Engineering an antibody Fv against a copper-binding protein

The target is a four-helix bundle copper-binding protein from Sphingobacterium: MAYDELVKRCIDLCQQCETACLTCADACLNEKDIDMLRDCIKTDLECAEICGVTARILALNGDFQKDIVRLCQQLCEACAEECEKHAGHGMEHCEACAKACRACAEACKKLVA

The starting Fv, numbered sequentially along each chain, is: VH: EVQLQQSGTVLARPGASVKMSCKASGYTFTKYFIHWVKQRPGQGLEWIGTINPKNGGTSYNQKFKGKAKLTAVTSASTAYMEVSSLTNEDSAVYYCTRTIDGPPGGFYYWGQGTSVTVSS VL: DVLMTQTPLSLPVSLGDQASISCRSSQSLDTSSGTIYVEWYLQKPGQSPKLLIYKASNRASGVPDRFSGSGSGTDFTLKISRVEAEDLGVYYCFQAGGSFTFGGGTKLEIK

Predicted complex (target, then binder):
């Protein structure tokens, strides 16, 4: 796949991941047992921030785009791992968030390979 | 290999407390929750609560709030459950359990159970 | 809380028979993602429960293909295509759709 096509896919998946992480953080805040979810909320918020910035820097064709994409991959992988602890036990938003983070992390990985 | 090793049989008096342990090995203790399940003699299974070993966060079945207390010591890779104000209804086998690896869920790894008998 | 009602309470079989165990929830367990968090467990006398089925229809690692799970909404079924002696024990359904609730159990026993 050409680099420009990888960039377009990475932008798209970063935007989807940003939204999924914010949706998940909000849903987690509405759960009764928020103490179980503190790390999930924190990683959602961190991942949303990096995904938003990464999509914008890629759209600008920024000089440091590969450095930020590598960091985005790391944060997406961490967020996915945390959300996956909650998936499968009644938390649909965590399952959706984990899937979005894994897809974004894979797109980031391919772009910097 | 993943193992959950539970503490031994307890004989207790009514009104006392019991604290039992669940020692984990074969994986990174903080990556997975520990769940606790009660089974009275000749009866079914009942979820008590869940602990996140990374931050100590807990979720309880409403029936067991104030009855059971879940804690974890990460340096020892051990989860604990304390059951207080014991009555005959608390006589049971108590299991700790962990989900299967990855996102699919399901309690795949089980401890051998801790038998608690409350005698009057 | 979501109640899980199992039928039958006892299921006598001969070895080699097909067995079918039903579990009904007090409310729909369908999710917007399509995932259904229903599980099946077998407990043999003196042993810990063993996971058989997760997400309604997926066999856990090491579970023979004679076990199958199905269902949606409020109705769930575990089938055993050819009962073996090692399959005897008590079967529990379980839901994780918002709280965690086990069914009351079904004892699979020789006639």
């Amino acid at each position: 796949m050409a680099y420009d096509e990888l960039v377009k896919r990475c932008i798209d998946l970063c935007q989807q991941c940003e939204t999924a992480c914010l949706t998940c953080a909000d849903a987690c805040l509405n759960e009764k047992d928020i103490d179980m979810l503190r790390d999930c909320i924190k990683t959602d918020l961190e991942c949303a921030e990096i995904c938003g910035v990464t999509a914008r820097i890629l759209a600008l064709n920024g000089d440091f785009q590969k450095d930020i994409v590598r960091l985005c991959q790391q944060l997406c992988e961490a967020c996915a791992e945390e959300c996956e602890k909650h998936a499968g036990h009644g938390m649909e938003h965590c399952e959706a968030c984990a899937k979005a983070c894994r897809a974004c992390a894979e797109a980031c990985k391919k772009l910097v390979a | 290999e993943v193992q959950l090793q539970q503490s031994g049989t307890v004989l207790a008096r009514p009104g006392a407390s019991v604290k039992m342990s669940c020692k984990a090995s074969g994986y990174t203790f903080t990556k997975y929750f520990i769940h606790w399940v009660k089974q009275r003699p000749g009866q079914g299974l009942e979820w008590i609560g869940t602990i996140n070993p990374k931050n100590g966060g807990t979720s309880y079945n409403q029936k067991f709030k104030g009855k059971a207390k879940l804690t974890a010591v990460t340096s020892a890779s051990t989860a604990y459950m304390e059951v207080s104000s014991l009555t005959n209804e608390d006589s049971a086998v108590y299991y700790c359990t962990r989900t299967i690896d990855g996102p699919p869920g399901g309690f795949y790894y089980w401890g051998q159970g801790t038998s608690v008998t409350v005698s009057s | 809380d979501v109640l899980m009602t199992q039928t039958p309470l006892s299921l006598p079989v001969s070895l080699g028979d097909q067995a079918s165990i039903s579990c009904r929830s007090s409310q729909s367990l369908d999710t917007s993602s399509g995932t259904i968090y229903v599980e099946w467990y077998l407990q043999k006398p003196g042993q810990s429960p063993k996971l058989l089925i997760y997400k309604a229809s997926n066999r856990a690692s090491g579970v023979p293909d004679r076990f199958s799970g199905s269902g949606s909404g409020t109705d769930f079924t575990l089938k055993i295509s050819r009962v073996e002696a090692e399959d005897l024990g008590v079967y529990y359904c379980f839901q994780a759709g918002g709280s965690f609730t086990f069914g009351g159990g079904t004892k699979l026993e020789i006639k």

All structures and effects described here are model-based predictions, untested by experiment.

The first step combines VH F33->T and VL S32->A. The predicted interaction with the target suffers. In the starting design, our reference, VH F33 rests against target M36, K85 and H86, and VL S32 hydrogen-bonds to target E92. The variant cannot be placed reliably, but threonine offers less nonpolar surface and alanine has no hydroxyl, so either swap could be responsible.

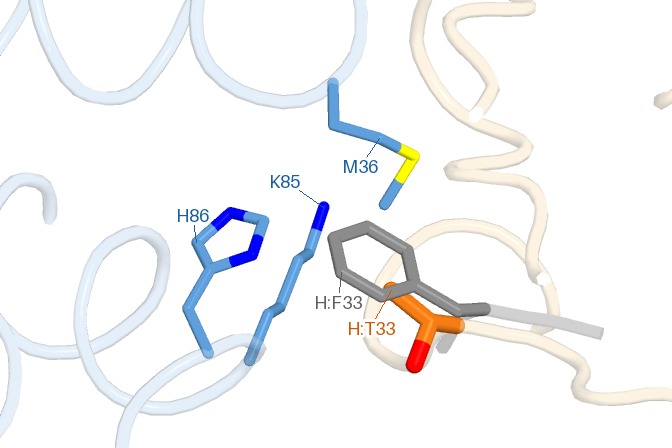
VH F33->T beside target M36, K85 and H86, with the old side chain gray, the new one orange and target residues blue. These views use one predicted model apiece and draw its polar contacts as dashes; a bond that most other predictions lack is treated as absent in the text.

With VH G106->S, VH F107->G and VL Y37->N, the binder loses much of its predicted affinity. In the reference, VH F107 and the backbone of VH G106 engage target H89, while VL Y37 covers target G88 and G90 and hydrogen-bonds to E95. Again no dependable arrangement emerges. Removing both aromatic rings plausibly leaves this target loop poorly supported.

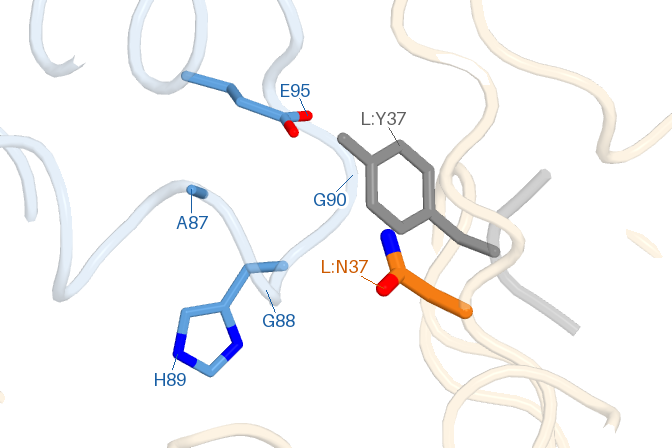
VL Y37->N with target G88, H89, G90 and E95.

Next come VH N52->D, T99->L and P103->L. The variant's computed affinity is higher than the reference's. VH L99 settles against target H89, which threonine only grazed. VH L103 extends proline's contact with target E84 to E95 and K99, whose carbon stems can accommodate a leucine. This added packing may outweigh placing VH D52 near the like charges of target D39 and E82. All three swaps enter the reference.

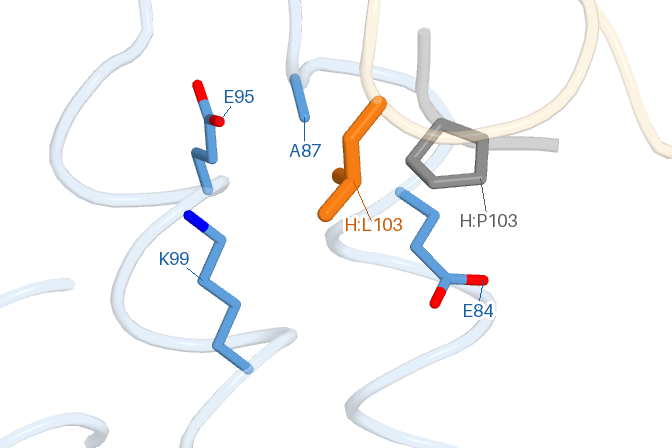
VH P103->L with target E84, A87, E95 and K99.

Relative to this reference, VL E39->R with VL F94->V weakens the predicted association. Arginine gives up glutamate's hydrogen bond to target H89, and valine loses phenylalanine's contact with the same residue. H89 exchanges VH L99 and F107 for VH F33 and H35 as neighbors, apparently without full compensation.

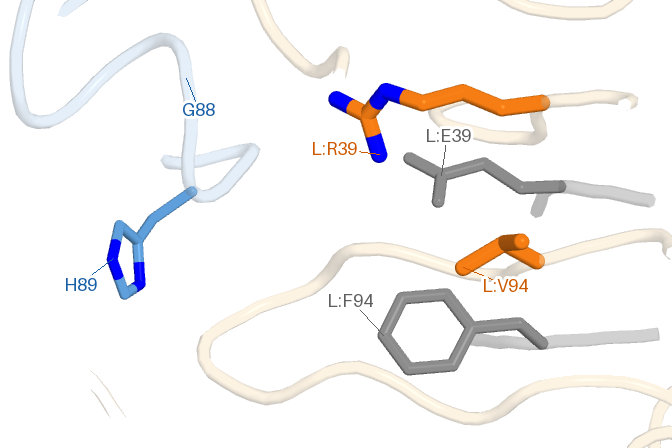
VL E39->R and VL F94->V with target G88 and H89.

For VH N55->Y with VH F107->S, the predicted binding outlook is strongly negative. VH Y55 preserves asparagine's hydrogen bond to target D39 and adds contact with R38. However, VH S107 no longer holds target H89, VH L99 also lets go, and the binder shifts. Both designs lacking the VH F107 ring fare badly, although neither isolates that swap.

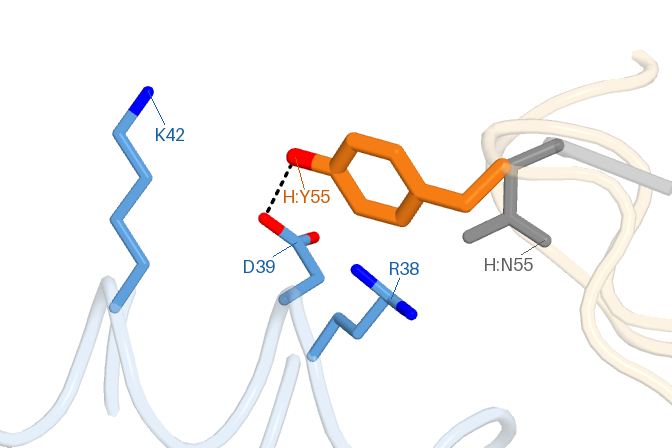
VH N55->Y with target R38, D39 and K42.

After VH S59->D and VL F94->K, modelled binding remains comparable, and the reference stands. Aspartate still touches target M36 but replaces serine's hydrogen bond to target D33 with a like-charge encounter. Lysine loses the contact with target H89. New backbone hydrogen bonds, from VL A96 to target G90 and VL G98 to H89, may offset these costs.

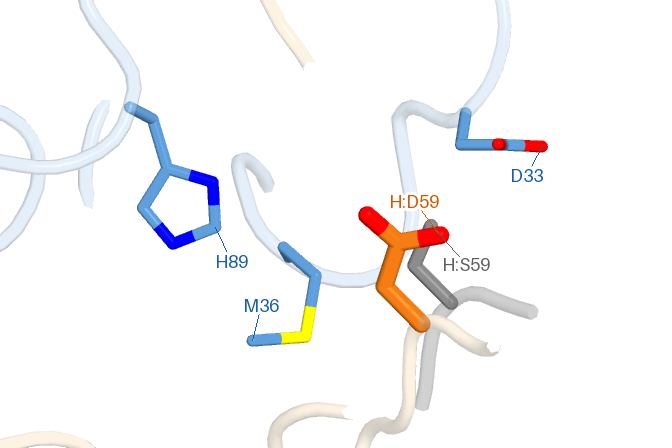
VH S59->D with target D33, M36 and H89.

The next step applies VH D52->N, N55->H and L103->A. The computed interaction suffers. VH N52 removes the like-charge pairings, and VH H55 keeps the hydrogen bond to target D39. Alanine, however, falls short of target E84, E95 and K99. That lost packing is a likely cause, consistent with the earlier gain when leucine arrived.

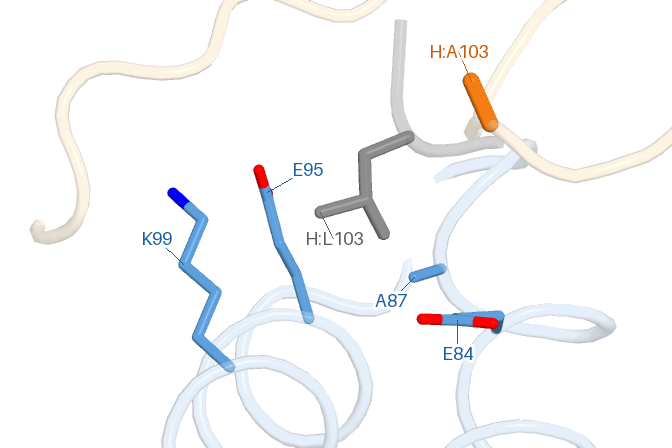
VH L103->A with target E84, A87, E95 and K99.

The variant carrying VH T50->Y, VL S32->H and VL F94->T keeps its predicted affinity and is not adopted. VH Y50 reaches beyond target M36 to H89, while VL T94 loses touch with H89. VL H32 bonds to target E92 through its backbone. With VH H35 also engaging H89 as VH L99 and F107 withdraw, one set of partners seems to substitute for another.

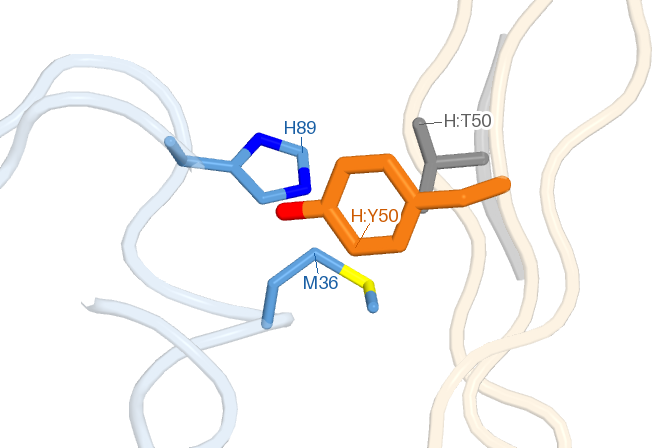
VH T50->Y with target M36 and H89.

With VH G57->R, T58->L and S59->G, affinity appears the same as the reference's in the model, so nothing is carried forward. VH R57 lies along target D35 and R38 and forms a salt bridge with D39, while VH L58 stays peripheral. Glycine forfeits serine's hydrogen bond to target D33 and most of its contact with M36. Gain and loss may cancel.

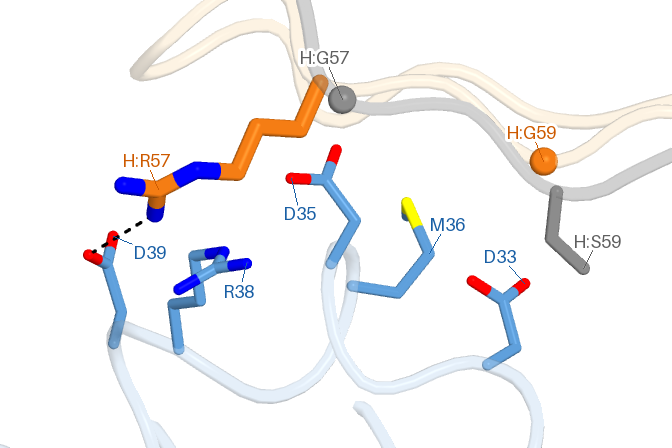
VH G57->R and S59->G with target D33, D35, M36, R38 and D39.

Relative to the reference, VH F33->S with VL T31->R weakens the computed association. Arginine turns a glancing contact with target E92 into a salt bridge and bonds to the G90 backbone, though VL S32 loses its hydrogen bond to E92. Serine only brushes target M36 and K85 and leaves H86. As with threonine, a small polar residue at VH 33 seems a poor substitute for the ring.

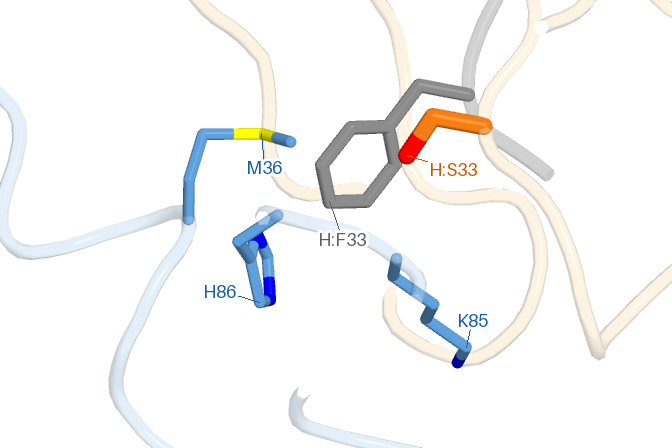
VH F33->S with target M36, K85 and H86.

For VH F33->L with VL F100->H, the predicted outlook is positive. Leucine retains the contacts with target M36, K85 and H86, suggesting that VH 33 needs nonpolar bulk more than aromaticity. VL H100 touches target H89, as phenylalanine did. Elsewhere, VH D52 gains a salt bridge with target K85, and VL T31 a hydrogen bond to E92. The pair joins the reference, with the credit undivided.

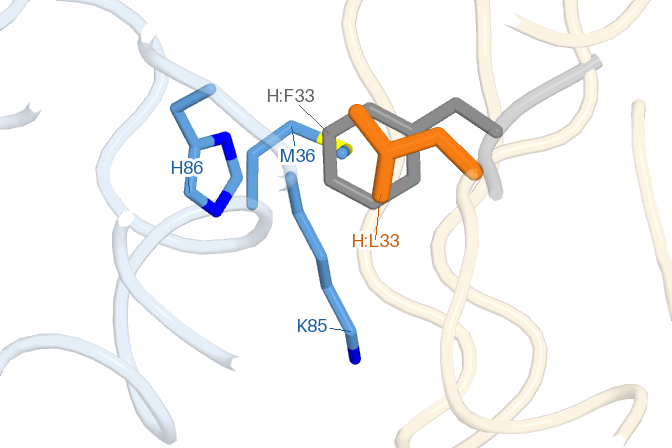
VH F33->L with target M36, K85 and H86.

Modelled binding improves after VH T30->V and L99->R. The swapped residues' own contacts do not explain this: VH 30 loses its backbone hydrogen bond to target K85, and arginine makes no lasting contact where leucine met H89. The binder shifts, however, bringing VH P104 against target A87 and VL Q27 and S28 to H89, which VH F107 releases. The benefit may lie in this new seating. This variant becomes the reference.

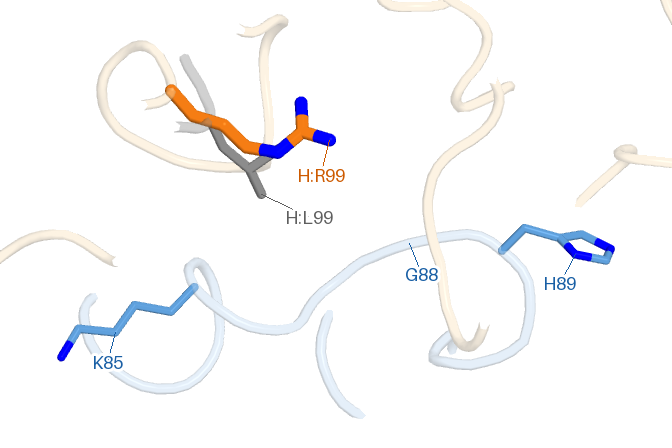
VH L99->R with target K85, G88 and H89.

With VH K31->Y and S59->I, the predicted interaction suffers greatly. Tyrosine abandons lysine's salt bridge with target E81 and merely skims K85. Isoleucine still touches target D33 and M36 but loses the hydrogen bond to D33. Since the designs with aspartate or glycine at VH 59 tolerate losing that bond, the missing salt bridge is the stronger suspect, though isoleucine's branching could also matter.

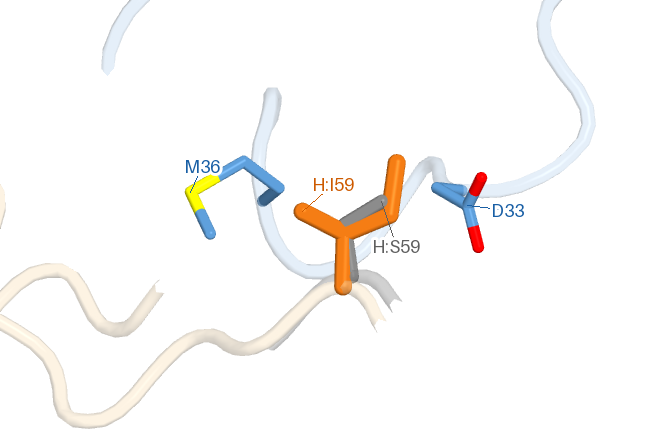
VH S59->I with target D33 and M36.

The variant with VH K31->W, VH G102->R and VL S32->W shows a large loss of computed affinity. VH 31 again loses its salt bridge with target E81, and a replacement from VH R102, where glycine only grazed E84, does not rescue the design. VL W32 spreads over target E92, H93 and A96 but sacrifices serine's hydrogen bonds to E92. Added bulk seems a poor trade for these polar pairings.

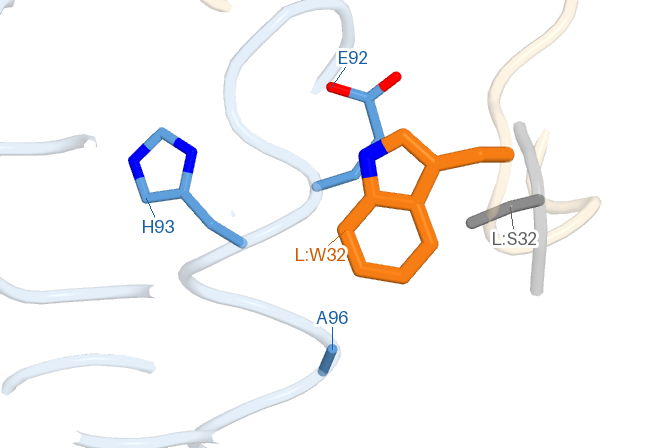
VL S32->W with target E92, H93 and A96.

The best design therefore carries VH T30->V, F33->L, N52->D, T99->R and P103->L, together with VL F100->H. Its predicted binding is far better than the starting design's, and its interface is modelled with moderate confidence.

Its sequence is: VH: EVQLQQSGTVLARPGASVKMSCKASGYTFVKYLIHWVKQRPGQGLEWIGTIDPKNGGTSYNQKFKGKAKLTAVTSASTAYMEVSSLTNEDSAVYYCTRRIDGLPGGFYYWGQGTSVTVSS VL: DVLMTQTPLSLPVSLGDQASISCRSSQSLDTSSGTIYVEWYLQKPGQSPKLLIYKASNRASGVPDRFSGSGSGTDFTLKISRVEAEDLGVYYCFQAGGSHTFGGGTKLEIK

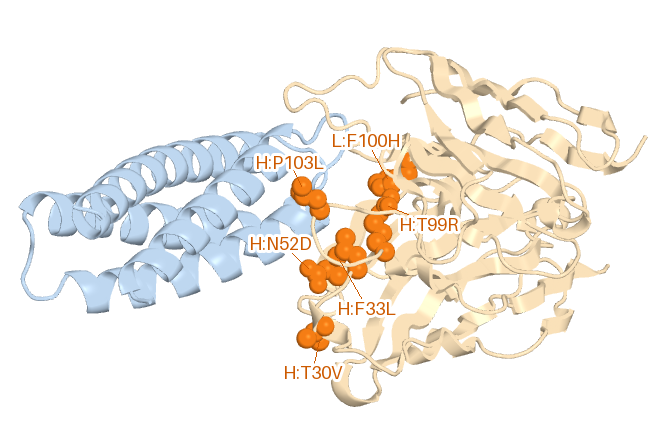
The final complex, with the target pale blue, the binder pale orange and side chains that differ from the start as orange spheres.

For this target, the predictions favor nonpolar packing among well-placed polar partners. Leucine suits VH 33, against target M36 and K85, and VH 103, against E84, E95 and K99. The target's acidic residues are met by lysine at VH 31 for E81, asparagine at VH 55 for D39, serine at VL 32 for E92, and tyrosine at VL 37, aided by VL S33 and T35, for E95. VH D52 pairs with target K85. Target H89 accepts varied partners, and is finally held by VL Q27 and L29 and the backbones of VL S28, A96 and G98.

The predictions disfavor small polar residues at VH 33, alanine at VH 103, aromatics at VH 31 and 55, and small residues at VH 107. Because every swap was made alongside others, these preferences remain inferences from combinations.